Engineer: What is the target?

Analyst: A MarR family transcriptional regulator from Rhodospirillaceae, possibly just one domain of it. The site combines a helical surface with nearby strands and loops, including a proline-rich stretch near the N-terminus.

Engineer: The target sequence is: MPPPLPTTPVPALVLPQQRLLLQLVAMSGDIAVTHTAPSSILWRTLDECVAQRWVDRTEISPGVYKVTLRPRGRAIARAEEAGAPPGADT

The starting antibody Fv is: VH: QVQLVQSGAEVKKPGSSVKVSCKASGGSLSNLVVSWVRQAPGQGLEWMGGIFPLYGKANYAQKFQGRVTITADESTSTAYMELSSLRSEDTAVYYCARLPEKEEGSVRSVWGKGTTVTVSS VL: QSVLTQPPSVSAAPGQKVTISCSGSSSNIGINYVSWYQQLPGTAPKLLIYDDNKRPSGIPDRFSGSKSGTSATLGITGLQTGDEADYYCGTDDASLPWGQVFGGGTKLTVL

Structure prediction before any mutation:
Amino acid sequence: MPPPLPTTPVPALVLPQQRLLLQLVAMSGDIAVTHTAPSSILWRTLDECVAQRWVDRTEISPGVYKVTLRPRGRAIARAEEAGAPPGADT
Amino acid sequence: QVQLVQSGAEVKKPGSSVKVSCKASGGSLSNLVVSWVRQAPGQGLEWMGGIFPLYGKANYAQKFQGRVTITADESTSTAYMELSSLRSEDTAVYYCARLPEKEEGSVRSVWGKGTTVTVSS
Amino acid sequence: QSVLTQPPSVSAAPGQKVTISCSGSSSNIGINYVSWYQQLPGTAPKLLIYDDNKRPSGIPDRFSGSKSGTSATLGITGLQTGDEADYYCGTDDASLPWGQVFGGGTKLTVL
């Protein structure tokens, strides 16, 4: 396996599916997800957001997880809304 | 409860490389970031880099870019940190650690006991 | 130079209170949770405070954390000689994926 390319410090890149997940949690409040499809795009996206420490994932019963935003995840969700007027959803 | 078990102390000559292992016992590494932090004698904590083992993605502090390689083997639940072109100032204790994680209303922070690497001629 | 600034040392008598400051920026403390670690001589760091102000199980309530803007504070009351240690603040750095930044550490002496 070739070694990973050296990385320079860069701002975290947010992928579209990651942004959508963060926005969903921001709009809906905490969500519950089940661990029934670990290779799914949802679970892969969730794994990535947890690894980035944008969300917390807490098991609340066997195979069921509560997903909550951390401060950085909330900031990312709000940054996408910065270009749109928020008055329509008050 | 997950524990991180690190490989033993190493004495190395300048110009050589060292590879330190960090095995998760009682759990899996795959879905959480594993960080490597070093501490030179009498000095503070210095983050070197980390890896998300599920995807094999590693990121490094700028100071160590080009000299450090962090990898993981999911089948053995083991992460590795390799530091090349060693100098005497690389003498330090090297820790692997997992970020604090919430589990059923509590938090765990897991640090290995550290691996002492001494670089001397 | 550490990214997060801590005083290099603090001291107080047994039974007294001490605070340790940690100063950062809008790209770290300002948008991320702060953790505090205790490092006793010859040991690995131990988590004292997470999510700015919460204590893990087993940490007595005489340890407290707070945050305001881009600064965080660890408070220790009822000082004991066993509290002599190095204390580090730490947080995520928004500019680096899963990057961590630490303070330079504060040596607490109990006189």
């Amino acid at each position: 396996m070739p070694p990973p390319l050296p990385t320079t410090p860069v701002p975290a890149l947010v992928l579209p599916q990651q942004r959508l997940l963060l926005q969903l949690v921001a709009m809906s409040g905490d969500i519950a997800v089940t661990h029934t499809a670990p290779s799914s795009i949802l679970w892969r996206t969730l794994d990535e957001c947890v690894a980035q420490r944008w969300v917390d994932r807490t098991e609340i019963s066997p195979g069921v997880y509560k997903v909550t935003l951390r401060p950085r995840g909330r900031a990312i969700a709000r940054a996408e809304e910065a270009g749109a007027p928020p008055g329509a959803d008050t | 409860q997950v524990q991180l078990v690190q490989s033993g102390a190493e004495v190395k000559k300048p110009g050589s490389s060292v590879k330190v292992s960090c095995k998760a016992s009682g759990g899996s590494l795959s879905n959480l970031v594993v960080s490597w932090v070093r501490q030179a004698p009498g000095q503070g904590l210095e983050w070197m880099g980390g890896i998300f083992p599920l995807y094999g993605k590693a990121n490094y502090a700028q100071k160590f870019q080009g000299r450090v390689t962090i990898t993981a083997d999911e089948s053995t639940s083991t992460a590795y940190m390799e530091l090349s072109s060693l100098r005497s100032e690389d003498t330090a204790v090297y820790y692997c650690a997992r970020l604090p994680e919430k589990e059923e209303g509590s938090v765990r922070s897991v640090w290995g006991k550290g691996t002492t690497v001494t670089v001397s001629s | 130079q550490s990214v997060l600034t801590q005083p290099p040392s603090v001291s107080a008598a047994p039974g007294q209170k001490v605070t340790i400051s940690c100063s950062g920026s809008s790209s770290n403390i300002g948008i991320n949770y702060v953790s505090w670690y205790q490092q006793l001589p010859g040991t690995a760091p131990k988590l004292l405070i997470y999510d700015d102000n919460k204590r893990p199980s087993g940490i007595p309530d005489r340890f407290s954390g707070s945050k305001s803007g881009t600064s965080a504070t660890l408070g220790i009351t009822g000082l004991q000689t066993g509290d002599e240690a190095d204390y580090y603040c730490g947080t995520d750095d928004a500019s680096l994926p899963w990057g961590q930044v630490f303070g330079g550490g504060t040596k607490l002496t109990v006189l």

How does it sit?

Analyst: All structures and outcomes here are computed, not measured, with binding changes reflecting how a model judges each variant's interface. Numbering is sequential along each chain; H: and L: mark the binder's heavy and light chains, and unprefixed residues are the target's.

Initially, H:V33, H:F52 and H:Y55 cover the helix around E48 and A51, while L:Y33 lies against R70 and P71. Salt bridges join H:K102 to D56, L:D51 to R70 and L:D92 to R53.

Engineer: True or false: L:Y33K, in CDR-L1, changes binding very little from the start.

Analyst: False; predicted binding deteriorates sharply. The tyrosine rests against R70 and P71, whereas the lysine variant has no reliable placement. A positive charge beside R70 is a plausible cause. The start remains the running best.

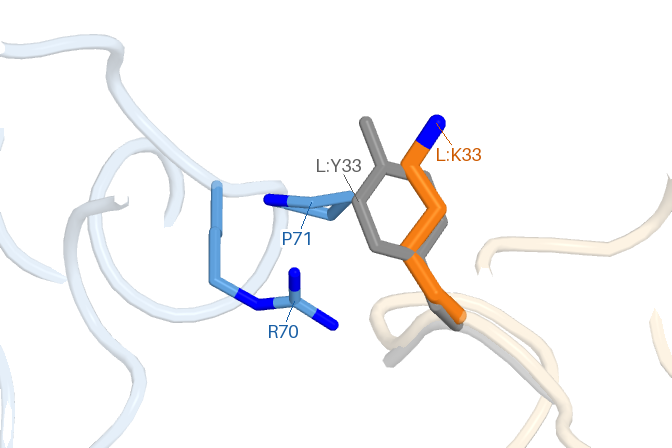
L:Y33K beside R70 and P71, with the old side chain gray, the new one orange and target residues blue. Dashes in these pictures mark polar contacts in a single prediction; only those that persist from model to model count as bonds in the text.

Engineer: How would you tag L:W98Y, in CDR-L3: better, worse or tie?

Analyst: Better, by prediction, and it becomes the running best. Tryptophan only grazes A51 and Q52, while tyrosine settles against A51, perhaps because the smaller ring fits more easily. Elsewhere, H:Y55 trades its contact with E48 for a hydrogen bond to D47.

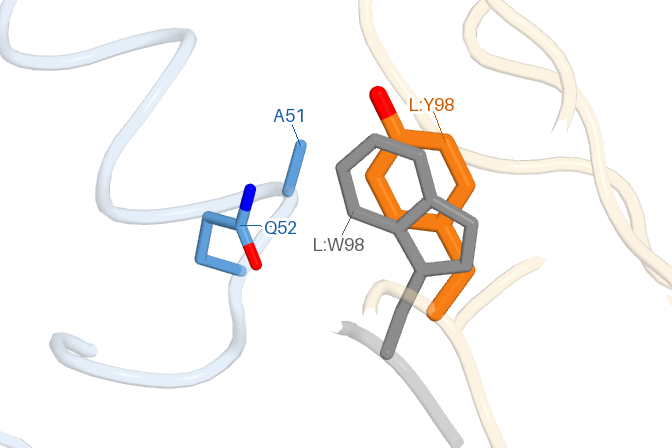
L:W98Y with target residues A51 and Q52.

Engineer: Does H:Y55S+H:L99E+L:N32D make this a weaker binder?

Analyst: Yes, it is predicted to be weaker, so the running best stands. H:E99 in CDR-H3 forms a salt bridge with R53, which leucine simply leans on, and L:D32 in CDR-L1 turns a faint touch on R72 into another. But serine in CDR-H2 loses the tyrosine's contact with R44 and hydrogen bond to D47. That loss may outweigh the new charge pairs, though the substitutions aren't separated.

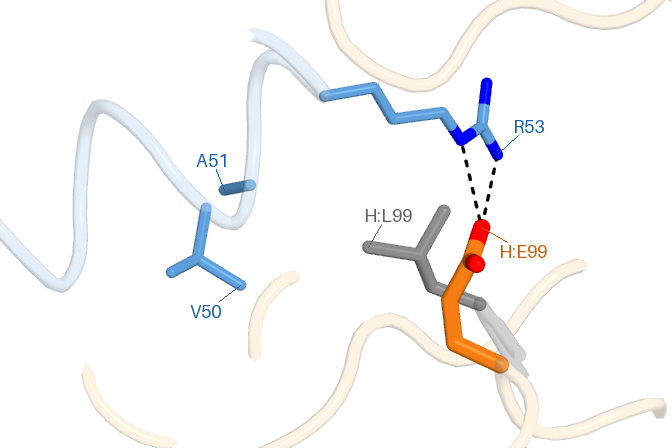
H:L99E with target residues V50, A51 and R53.

Engineer: Would you expect H:K57Y+H:E101Q+L:I31V to help it engage the target?

Analyst: Yes, it should help, and this is the new running best. In CDR-H2, a lysine with no stable contact becomes a tyrosine that nestles against T8, V10, P11 and E48 and hydrogen-bonds to R44 and E48. That suits a ring with a polar tip. H:Q101 reaches the backbone of V50, where glutamate holds nothing, and L:V31 goes from isoleucine's light touch to side-chain contact and a backbone hydrogen bond with R72.

The pose shifts, bringing the backbone of H:G56 onto T8 and breaking the H:K102 bridge to D56. For now, the three substitutions share the credit.

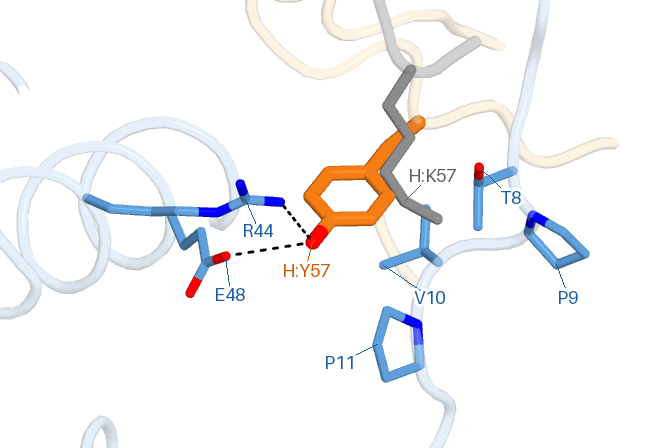
H:K57Y with target residues T8, P9, V10, P11, R44 and E48.

Engineer: Is L:P97Y, in CDR-L3, worth pursuing?

Analyst: Not for binding, which is predicted to stay about the same, so proline stays. Proline contacts V10; tyrosine adds P11, Q52 and a hydrogen bond to the L13 backbone. However, the pose moves, and H:G56 and H:A58 lose their backbone bonds to T8. The gains and losses may cancel.

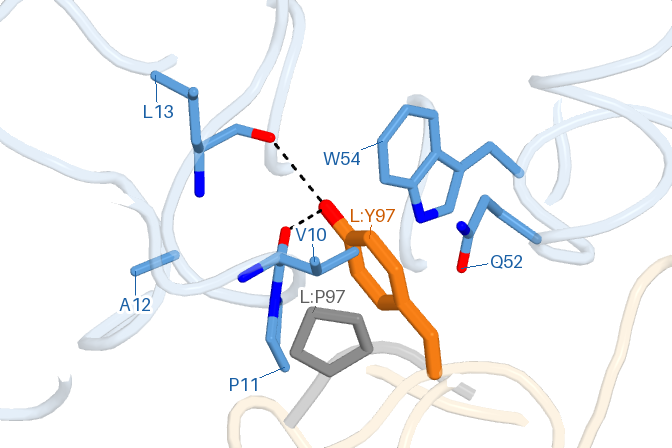
L:P97Y with target residues V10, P11, A12, L13, Q52 and W54.

Engineer: True or false: compared with the running best, H:Y55D+H:G105R changes binding very little.

Analyst: False; modelled binding falls steeply, and the pair is dropped. H:Y55 lies against R44 and hydrogen-bonds to D47, while H:G105 in CDR-H3 just brushes T58. The variant has no dependable pose. Aspartate could repel D47, or arginine could crowd the glycine's space.

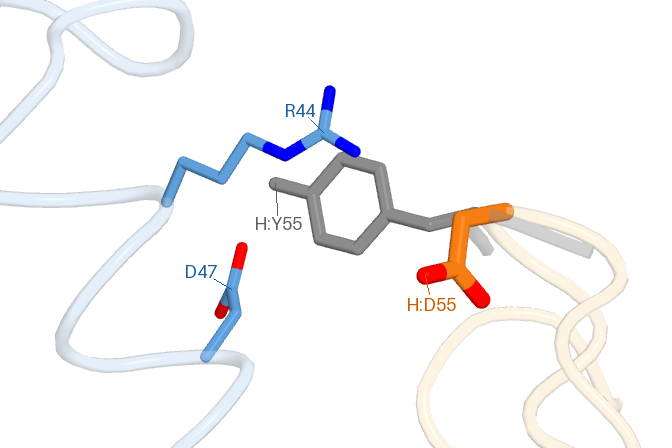
H:Y55D laid onto the earlier design's pose, with R44 and D47.

Engineer: Better, worse or tie for H:Q101E?

Analyst: A predicted tie, so glutamine stays. Reverting to glutamate removes the hydrogen bond to the V50 backbone, while H:K102 regains its bridge to D56. This suggests glutamine is not the main source of the earlier gain.

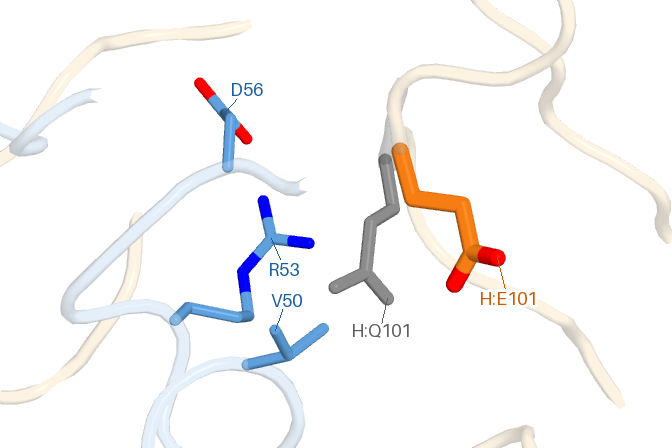
H:Q101E with target residues V50, R53 and D56.

Engineer: Does H:Y57K+L:A94P weaken binding?

Analyst: Yes, greatly, in the prediction, and neither is kept. Lysine holds none of the tyrosine's contacts with T8, V10, P11, R44 or E48. The pose shifts, and neighboring backbone bonds to T8 disappear. Proline in CDR-L3 still contacts R72, as alanine does, so the lost tyrosine is the likelier cause, though it isn't isolated.

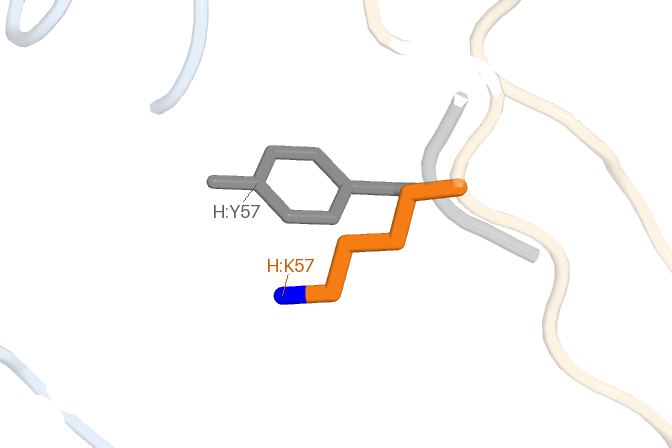
H:Y57K with the old binder laid onto the new pose, where no target residue is close enough to be drawn.

Engineer: Should H:G105Y+L:D92E help engagement?

Analyst: No, it should hinder it severely, leaving the running best unchanged. Beforehand, H:G105 skims T58 and L:D92 in CDR-L3 bridges to R53; afterward, the complex cannot be placed with confidence. A ring may be too bulky in place of glycine, or the longer glutamate may misalign the salt bridge despite keeping the charge.

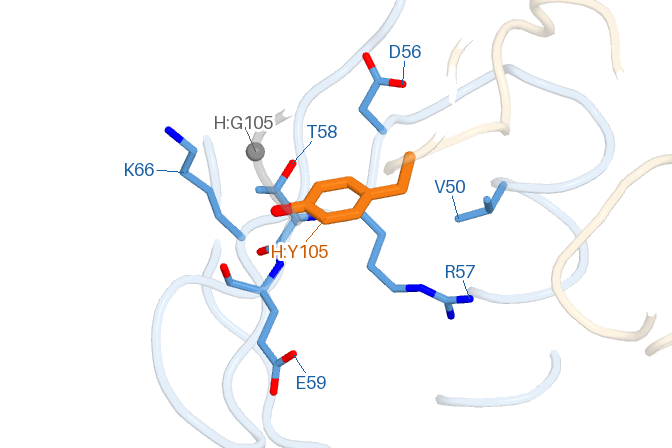
H:G105Y laid onto the earlier design's pose, with V50, D56, R57, T58, E59 and K66.

Engineer: Is H:N59T+L:Y33R worth taking further?

Analyst: No, it is predicted to bind far worse and is set aside. H:N59 in CDR-H2 has only a glancing contact with V10, and L:Y33 covers R70 and P71. No trustworthy pose emerges for the variant. The echo of L:Y33K points to positive charge near R70, although threonine may contribute.

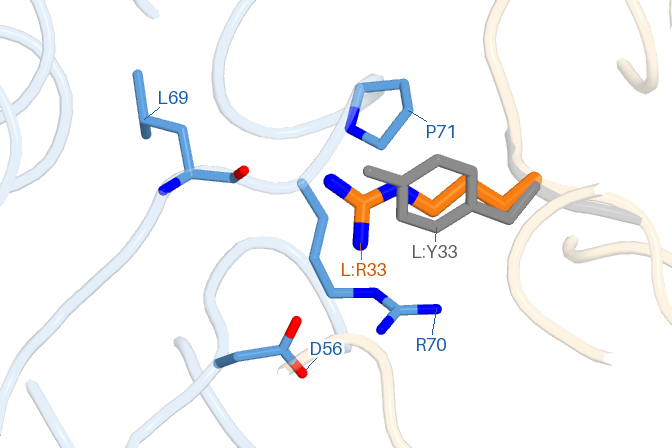
L:Y33R laid onto the earlier design's pose, with D56, L69, R70 and P71.

Engineer: True or false: H:N31Y+L:A94D makes little difference to binding.

Analyst: False; computed binding drops heavily, and the running best holds. H:N31 in CDR-H1 sits at the edge of D47 and R57, and L:A94 rests against R72. The variant's placement is uncertain, and the contacts don't explain why. Aspartate might seem a natural partner for R72, but it doesn't rescue this pair.

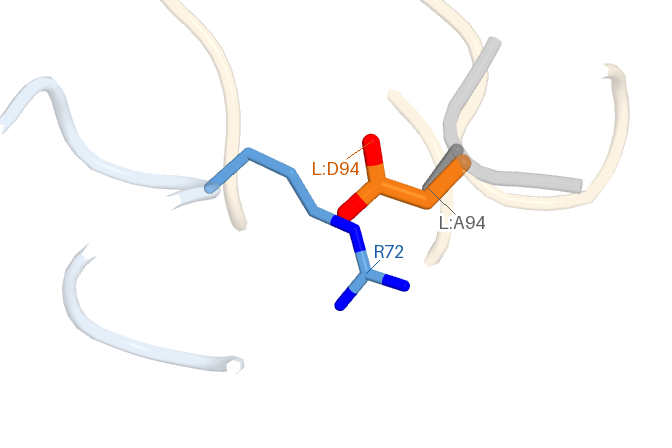
L:A94D laid onto the earlier design's pose, with R72.

Engineer: Which tag fits H:A58T+L:L96S: better, worse or tie?

Analyst: Better, as modelled, making it the running best. Threonine in CDR-H2 keeps alanine's contact with T7 and backbone hydrogen bonds to T8 and V10. Neither leucine nor serine at L:96, in CDR-L3, holds the target steadily. H:N59 closes onto V10, while H:Q101 loses its bond to V50.

Threonine's branched side chain favors an extended backbone and might steady the pairing, but the contacts don't show which substitution is responsible.

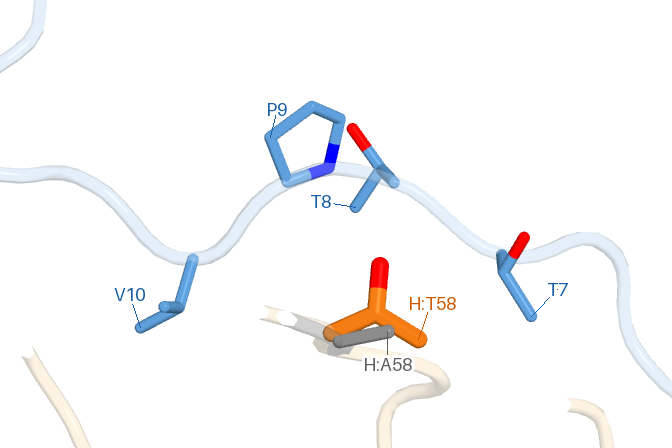
H:A58T with target residues T7, T8, P9 and V10.

Engineer: Does L:Y33S make it a weaker binder?

Analyst: Not weaker, just about equivalent in the prediction, so tyrosine stays. Serine replaces the ring's contacts with R70 and P71 with a hydrogen bond to R70, and H:Q101 recovers its bond to V50. The ring appears dispensable here, which supports charge as the trouble with lysine and arginine.

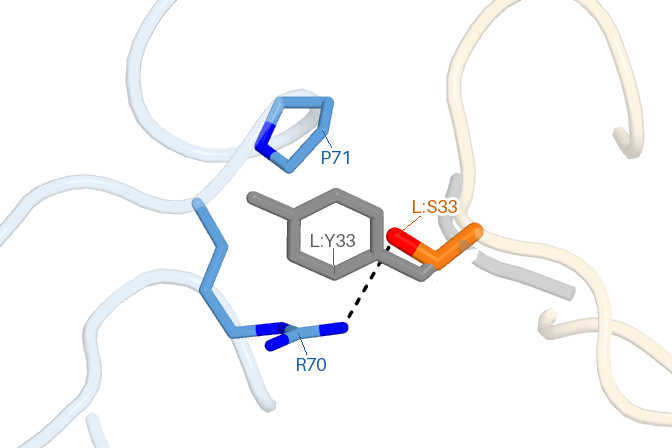
L:Y33S with target residues R70 and P71.

Engineer: Would you expect H:L99G+L:V31A to help?

Analyst: No, predicted engagement seems unaffected, and the pair isn't carried forward. H:L99 by now hardly reaches R53, so glycine gives up little. Alanine loses valine's side-chain contact and backbone bond with R72, only grazing it and P71. Meanwhile H:Y55 regains E48 and H:K102 bridges to D56, which may compensate.

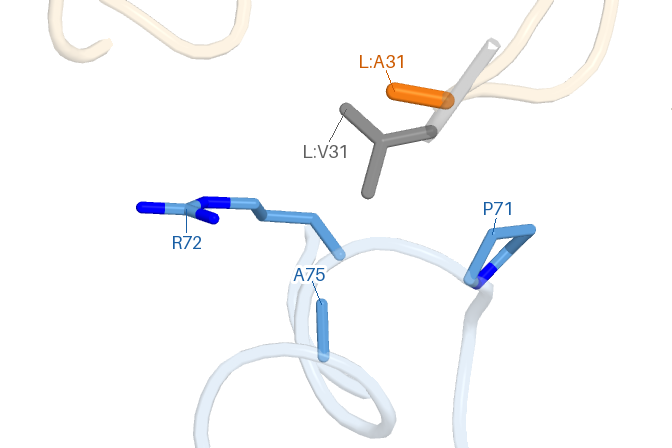
L:V31A with target residues P71, R72 and A75.

Engineer: Is L:Y33I+L:Y98R worth pursuing?

Analyst: No, its predicted binding is much worse, and it is discarded. The tyrosines contact R70 and P71 from L:33, and V10, A51 and Q52 from L:98; without them, no convincing pose is found. Since serine is tolerated at L:33, suspicion falls on arginine in the largely uncharged patch around L:98, though branched isoleucine could also fit badly.

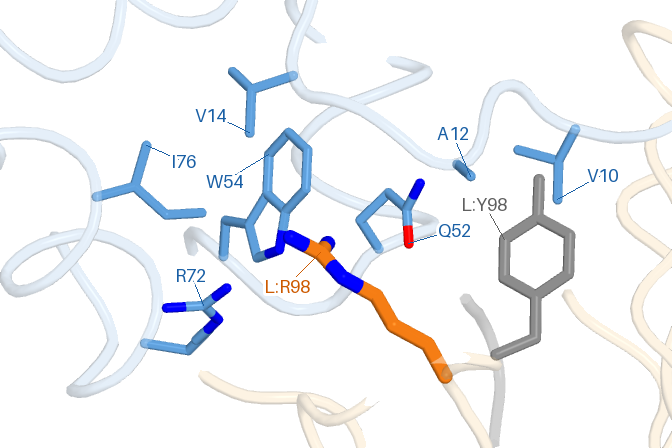
L:Y98R laid onto the earlier design's pose, with V10, A12, V14, Q52, W54, R72 and I76.

Engineer: Which design is best overall?

Analyst: The one carrying H:K57Y+H:A58T+H:E101Q+L:I31V+L:L96S+L:W98Y. It has a confidently modelled interface and is predicted to bind far better than the start. Its sequence is: VH: QVQLVQSGAEVKKPGSSVKVSCKASGGSLSNLVVSWVRQAPGQGLEWMGGIFPLYGYTNYAQKFQGRVTITADESTSTAYMELSSLRSEDTAVYYCARLPQKEEGSVRSVWGKGTTVTVSS VL: QSVLTQPPSVSAAPGQKVTISCSGSSSNIGVNYVSWYQQLPGTAPKLLIYDDNKRPSGIPDRFSGSKSGTSATLGITGLQTGDEADYYCGTDDASSPYGQVFGGGTKLTVL

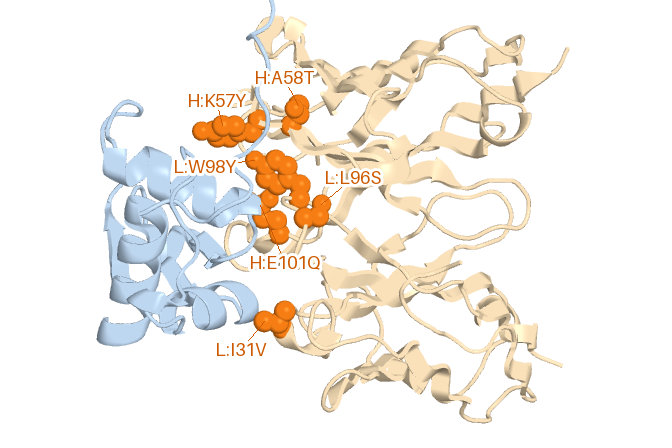
The whole final complex, target pale blue and binder pale orange, with side chains that differ from the start as orange spheres.

Engineer: So what does this target want from a binder?

Analyst: The predictions favor an interface built around CDR-H2. Tyrosine at H:57 spans the N-terminal loop and the helix at R44 and E48, tyrosine at H:55 hydrogen-bonds to D47, and the backbones of H:G56 and H:T58 pair with that loop. H:V33, H:F52 and L:Y98 cover A51, with tyrosine preferred over tryptophan at L:98. The acidic L:D51 and L:D92 meet R70 and R53.

There appears to be latitude at H:99, H:101, L:31 and L:97, and L:33 accepts tyrosine or serine. The clearest thing to avoid is positive charge at L:33. With less certainty, because they come in combinations, the predictions also disfavor replacing the tyrosines at H:55, H:57 or L:98, adding bulk at H:105 and lengthening L:D92. Extra contacts or salt bridges bring no predicted gain in the variants where CDR-H2 loses part of its grip.